# An antibody Fv against Cysteine-rich KTR

The surface of Cysteine-rich KTR that this antibody covers is built around strands, bordered by loops, helical residues and the target's N-terminal segment. It offers exposed backbone for hydrogen bonding, nonpolar side chains to lean against, and charges of both signs.

Target sequence: MDIIPFENTWPYDKIGEDIYINECPYCGTRNILTAMKVKDLEWAKEEIKTYINMPCCHKRMHIVFADEDYLWTTEPLRRRERKA

Starting design: VH: EVQLVQSGAEVKKPGASVKVSCKASGYTFTDYALHWVRQAPGQGLEWIGYIYPDSGYITYARKFQGRVTMTADTSTSTVYMELSSLRSEDTAVYYCARLVDPQDTTDDYWGQGTLVTVSS VL: DVQVTQSPSSLSASVGDRVTITCRSSQSLRNPNGDNLLSWYLHKPGKAPQLLIYEASNRASGVPDRFSGSGSGTDFTLTISSLQPEDFATYYCQQSVRNEDTFGQGTKVEIK

Numbering runs sequentially along each chain and follows no antibody scheme. Every structure and binding effect described here is computed, not measured.

In the starting model, light-chain CDR-L1 and CDR-L3 hold the target stretch from E46 to Y51. Heavy-chain CDR-H3 meets target Y51, R60 and H62, while CDR-H2 covers target I4, N8, V64, T74, P76 and R79. Each step alters the best design so far and is compared with it.

## 1. Light-chain P32->Y + V97->K

Light-chain P32, in CDR-L1, rests against target D40, W43 and T50. Light-chain V97, in CDR-L3, touches target I48 and shares a backbone hydrogen bond with target K49. Predicted affinity after P32->Y + V97->K stands below that of the starting design, which is retained.

The variant cannot be placed reliably on the target. Tyrosine may crowd the proline's niche, or lysine may suit nonpolar I48 poorly, but the two effects cannot be separated.

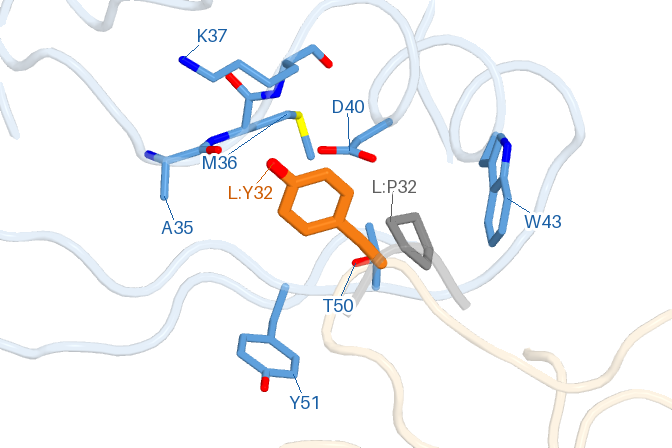
Light-chain P32->Y is overlaid on the earlier design's pose, with the old side chain gray, the new one orange, and target residues including D40, W43 and T50 blue. The close-ups each come from a single predicted structure, whose polar contacts are dashed; some don't hold up in repeat predictions, and the text doesn't count them.

## 2. Light-chain N33->L

Light-chain N33, in CDR-L1, hydrogen-bonds to target T50 and the backbone of Y51, and also lies against Y51. Put simply, N33->L is predicted to make the antibody stick less tightly, and it is dropped.

The new contacts are uncertain. Leucine is similar in size but lacks the amide group, so lost hydrogen bonding is the likely cost.

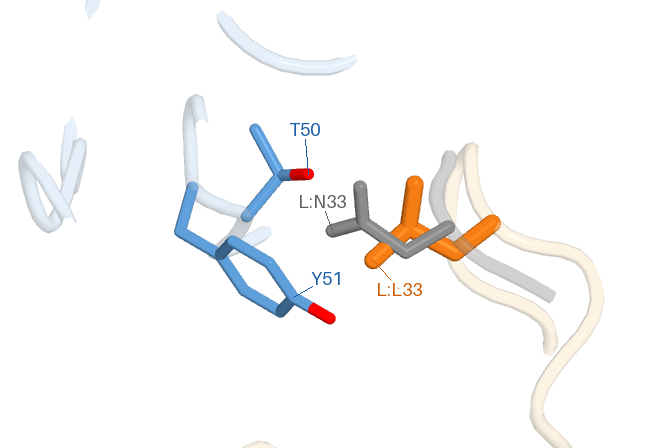
Light-chain N33->L is shown beside target T50 and Y51.

## 3. Heavy-chain P102->L

Heavy-chain P102, in CDR-H3, only grazes target H62. With P102->L in place, modelled binding is stronger than for the starting design, and the substitution is carried forward.

Leucine lies across target K49, T50 and Y51, and its backbone hydrogen-bonds to H62. Heavy-chain Q103 gives up its contacts with target Y51 and R60, while heavy-chain D104 gains a salt bridge to R60 and light-chain N31 bonds to the target K49 backbone. Leucine probably helps both by reaching farther and by freeing the backbone from proline's ring.

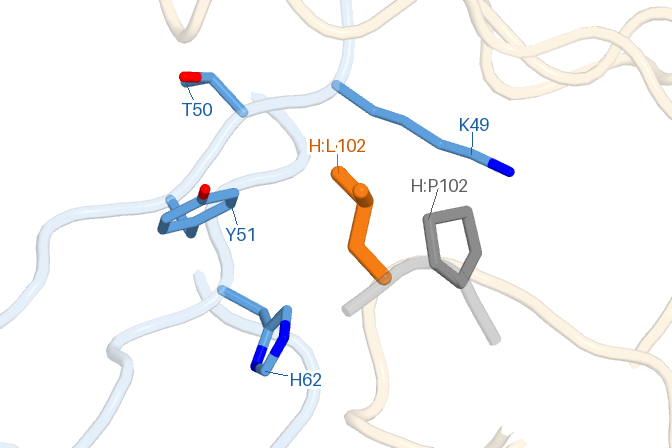
Heavy-chain P102->L is shown with target K49, T50, Y51 and H62.

## 4. Light-chain R98->F

Light-chain R98, in CDR-L3, hydrogen-bonds to the backbone of target E46 and leans on I48. Introduced into the best design so far, R98->F produces a large loss in predicted binding and is discarded.

No dependable model of the complex emerges. Phenylalanine cannot donate arginine's hydrogen bond, and its rigid ring may fit poorly where a flexible chain lay.

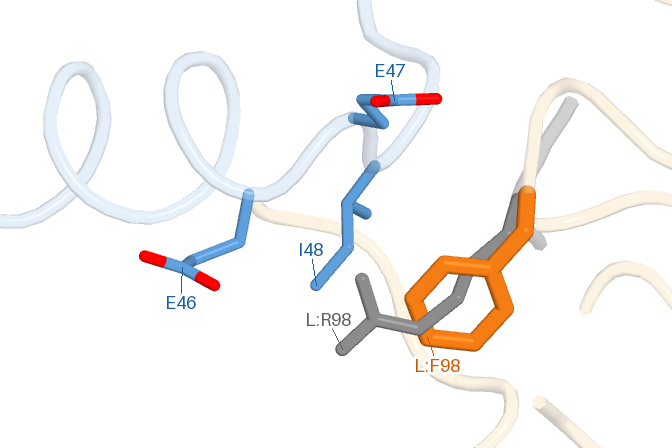
Light-chain R98->F is shown near target E46, E47 and I48.

## 5. Light-chain N31->E

Light-chain N31, in CDR-L1, hydrogen-bonds to the backbone of target K49. Built from the best design so far, the N31->E variant is predicted to be much the weaker binder, so asparagine stays.

The variant's placement is unresolved. A plausible explanation is that glutamate brings extra length and a negative charge to a backbone site that calls for a hydrogen-bond donor.

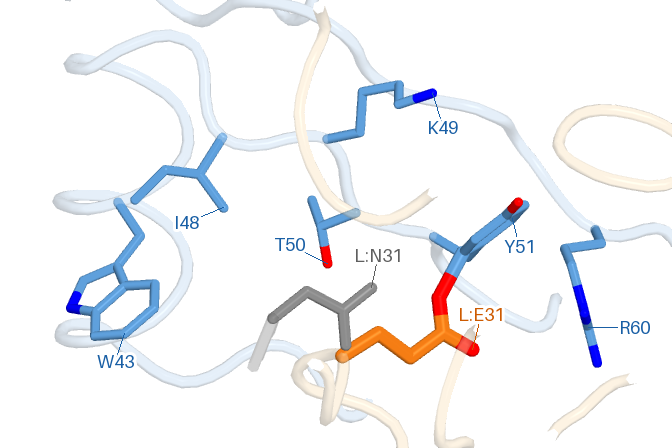
Light-chain N31->E is shown among target residues including I48, K49, T50 and Y51.

## 6. Heavy-chain T59->S

Heavy-chain T59, in CDR-H2, hydrogen-bonds to target D2. Computed affinity after T59->S stands about level with that of the best design so far, which keeps its threonine.

Serine makes only glancing contact with D2, suggesting that this hydrogen bond contributes little.

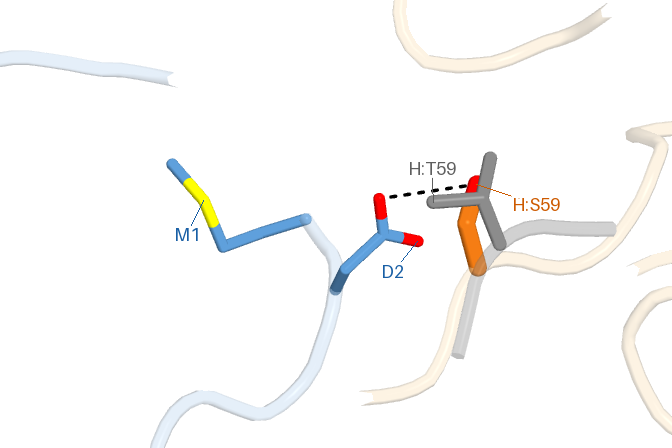
Heavy-chain T59->S is shown beside target M1 and D2.

## 7. Heavy-chain Y57->L

Heavy-chain Y57, in CDR-H2, sits against target I4. Y57->L is predicted to make the antibody stick far more tightly, and it is carried forward.

Leucine nestles among target M1, I4, V64 and T74. Its neighbour, heavy-chain I58, now forms backbone-to-backbone hydrogen bonds with target D2 and I3 and rests against I3. The smaller, branched side chain seems to let the target's N-terminal segment settle alongside CDR-H2.

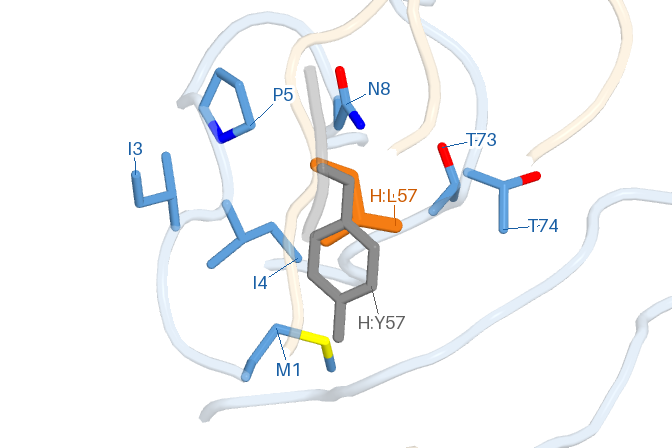
Heavy-chain Y57->L is shown with target residues including M1, I3, I4 and T74.

## 8. Heavy-chain L102->P

Heavy-chain L102 covers target K49, T50 and Y51 and bonds through its backbone to H62. With L102->P in place, predicted binding is weaker than for the best design so far, and leucine is retained.

Proline makes no lasting target contact. Heavy-chain Q103 recovers its backbone bond to target R60, apparently too little compensation. The preference seen in step 3 thus holds with leucine at heavy-chain position 57.

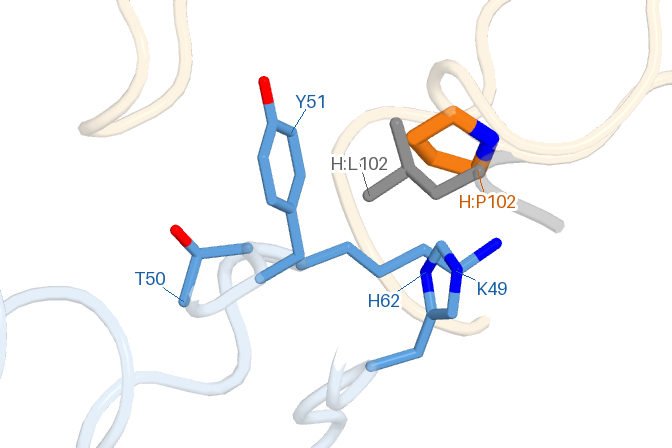
Heavy-chain L102->P is shown against target K49, T50, Y51 and H62.

## 9. Light-chain L37->Q + V97->Y

Light-chain L37, in CDR-L1, brushes target K49, while light-chain V97 pairs with the K49 backbone. Introduced together, L37->Q + V97->Y produce a loss in computed binding, and neither is kept.

Glutamine finds no stable partner, whereas tyrosine preserves the backbone bond and touches target I48. Heavy-chain L102 loses contact with target T50, and light-chain N31 loses its bond to K49. These nearby disturbances may explain the loss, though either substitution could cause them.

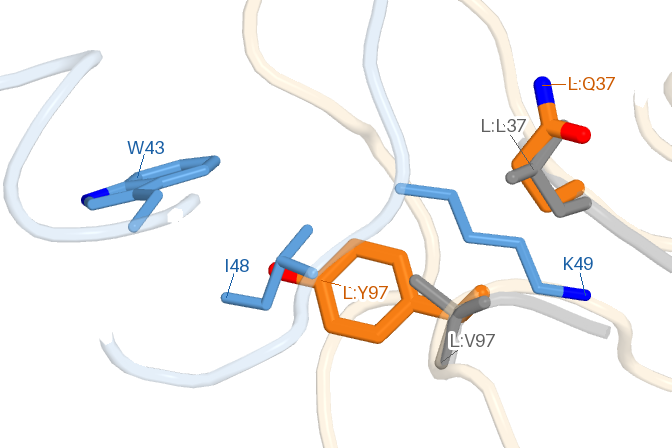
Light-chain L37->Q + V97->Y are shown with target W43, I48 and K49.

## 10. Heavy-chain L102->P + light-chain D101->W

Heavy-chain L102 spans target K49 to Y51 and bonds to H62. Light-chain D101, in CDR-L3, forms a salt bridge with K49. The L102->P + D101->W variant is a weaker predicted binder than the best design so far and is set aside.

Proline again disengages, and tryptophan only skims target K49. Light-chain S96 and R98 lose their backbone bonds to K49, although light-chain N99 gains contact with it. Because proline is unfavorable on its own, tryptophan's share is unclear.

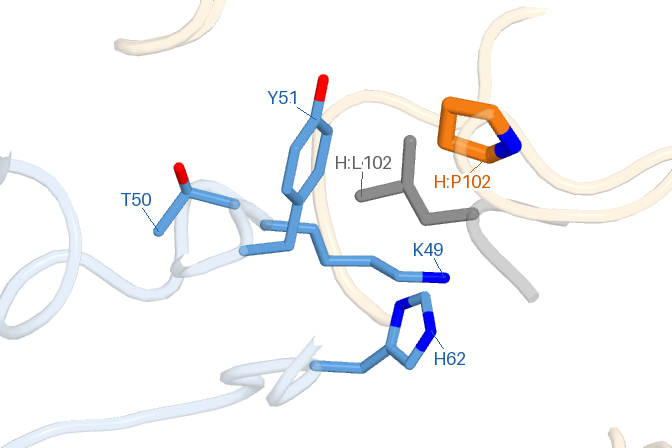
Heavy-chain L102->P is shown near target K49, T50, Y51 and H62.

## 11. Heavy-chain L57->F

Heavy-chain L57 contacts target M1, I4, V64 and T74. Predicted affinity after L57->F falls below that of the best design so far, so leucine remains.

Phenylalanine touches target I4, P5 and V64, and light-chain V97 regains target I48, but heavy-chain I58 loses its hold on target D2 and I3. Both aromatic residues rank below leucine here, which points to the ring, more than tyrosine's hydroxyl, as the obstacle.

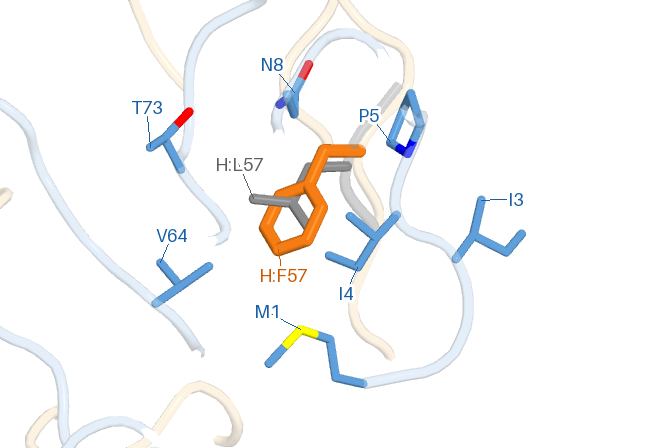
Heavy-chain L57->F is shown among target residues including I3, I4, P5 and V64.

## 12. Light-chain D35->E + E100->K

Light-chain D35, in CDR-L1, scarcely reaches target Y51, and light-chain E100, in CDR-L3, has no persistent target contact. With D35->E + E100->K in place, modelled binding is about the same as for the best design so far, and the pair is not adopted.

Glutamate remains at the margin of Y51. Lysine forms a salt bridge with target D2, and light-chain N99 gains a hydrogen bond to target E47. These polar contacts may only repay the cost of displacing water.

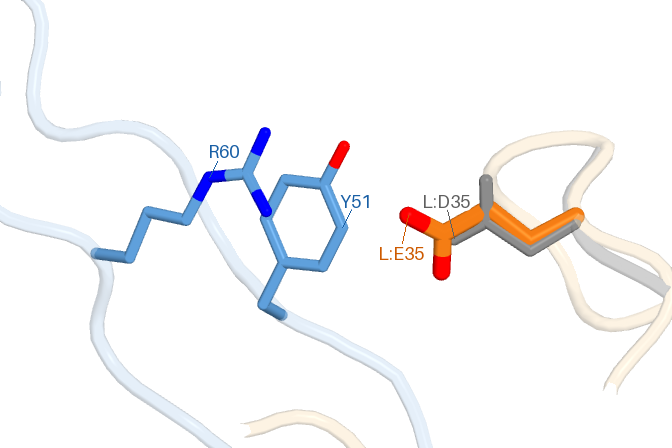
Light-chain D35->E is shown beside target Y51 and R60.

## 13. Light-chain N99->D

Light-chain N99, in CDR-L3, rests on target M1 and hydrogen-bonds to the backbone of target V64. Introduced into the best design so far, N99->D lowers predicted binding and is dropped.

Aspartate stays against M1 and bonds to its backbone instead of that of V64. It lacks asparagine's donor group, and its charge may be unwelcome near target D2 and E47.

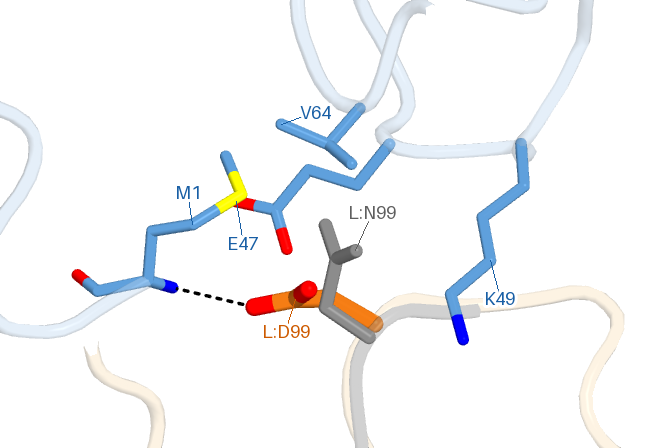
Light-chain N99->D is shown with target M1, E47, K49 and V64.

## 14. Heavy-chain Q103->T

Heavy-chain Q103, in CDR-H3, now lies against target H62. The Q103->T variant is predicted to bind neither appreciably more nor less strongly than the best design so far, and glutamine stays.

Threonine has only faint contact with H62, while light-chain N99 picks up target K49. The glutamine side chain appears to matter little in this setting.

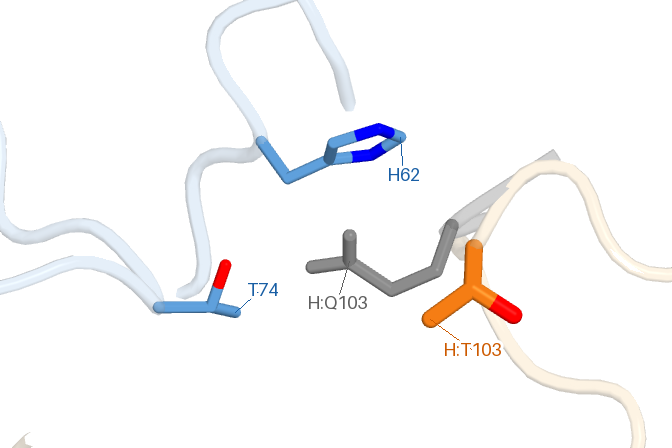
Heavy-chain Q103->T is shown near target H62 and T74.

## 15. Light-chain R98->N

Light-chain R98 bonds through its side chain to the target E46 backbone, and through its own backbone to target K49. Computed affinity after R98->N stands below that of the best design so far, so arginine is retained.

Asparagine keeps the K49 bond but not the one to E46, and heavy-chain L57 loses contact with target V64. Together with the phenylalanine result, this suggests that the position needs both reach and a hydrogen-bond donor.

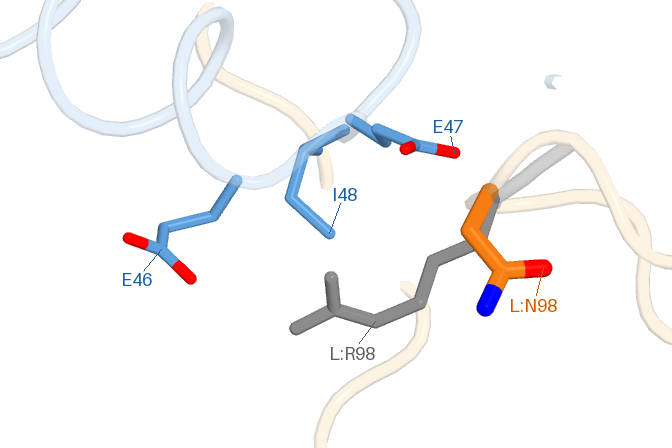
Light-chain R98->N is shown beside target E46, E47 and I48.

## 16. Light-chain D35->L + N99->R

Light-chain D35 grazes target Y51, while light-chain N99 touches target M1 and bonds to the V64 backbone. Put simply, D35->L + N99->R is predicted to make the antibody stick more tightly, and both substitutions are kept.

Leucine likewise only grazes Y51, whereas arginine extends over target D2, I4 and V64. Heavy-chain framework residue Q65 gains a bond to the target M1 backbone. Heavy-chain L57 releases M1 and V64, and heavy-chain I58 loses its bond to D2. Arginine's reach and positive charge may suit this site, but neither substitution is tested alone, so the gain belongs to the pair.

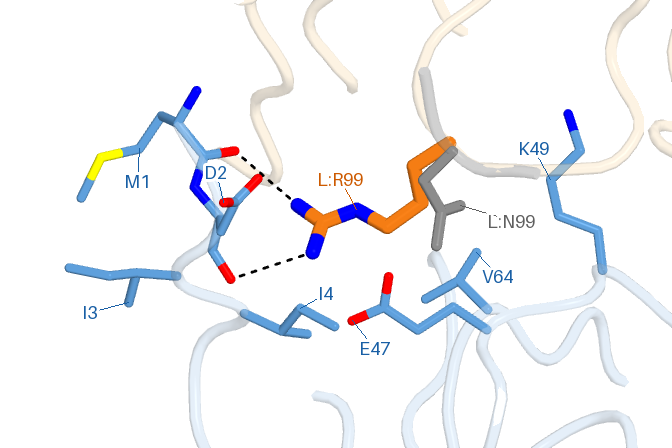
Light-chain N99->R is shown among target residues including M1, D2, I4 and V64.

## The resulting design and the target's preferences

The best design overall carries heavy-chain Y57->L + P102->L and light-chain D35->L + N99->R. Its predicted binding is far stronger than that of the start, and its interface is modelled with confidence.

Final design: VH: EVQLVQSGAEVKKPGASVKVSCKASGYTFTDYALHWVRQAPGQGLEWIGYIYPDSGLITYARKFQGRVTMTADTSTSTVYMELSSLRSEDTAVYYCARLVDLQDTTDDYWGQGTLVTVSS VL: DVQVTQSPSSLSASVGDRVTITCRSSQSLRNPNGLNLLSWYLHKPGKAPQLLIYEASNRASGVPDRFSGSGSGTDFTLTISSLQPEDFATYYCQQSVRREDTFGQGTKVEIK

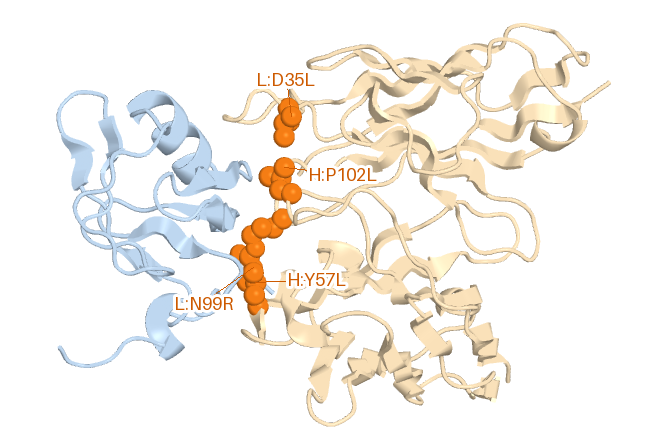
The whole final complex is shown with the target pale blue, the binder pale orange, and side chains that differ from the start as orange spheres.

The predictions favor leucine at heavy-chain positions 57, against target I4 and T74, and 102, across target K49 to Y51. They also favor light-chain hydrogen-bond donors facing the target's backbone: N31 toward K49, N33 toward Y51, and the long R98 toward E46. Light-chain R99 is favored in combination with L35.

Other contacts persist without being tested singly. Light-chain P32 and V97 supply compact nonpolar surfaces, and heavy-chain D54 and D104 pair with target R79 and R60. Heavy-chain positions 59 and 103 tolerate the smaller polar residues tried.

The predictions argue against aromatic rings at heavy-chain 57, proline at heavy-chain 102, acidic residues at light-chain 31 and 99, and replacements at light-chain 33 or 98 that can no longer hydrogen-bond to the target's backbone through their side chains.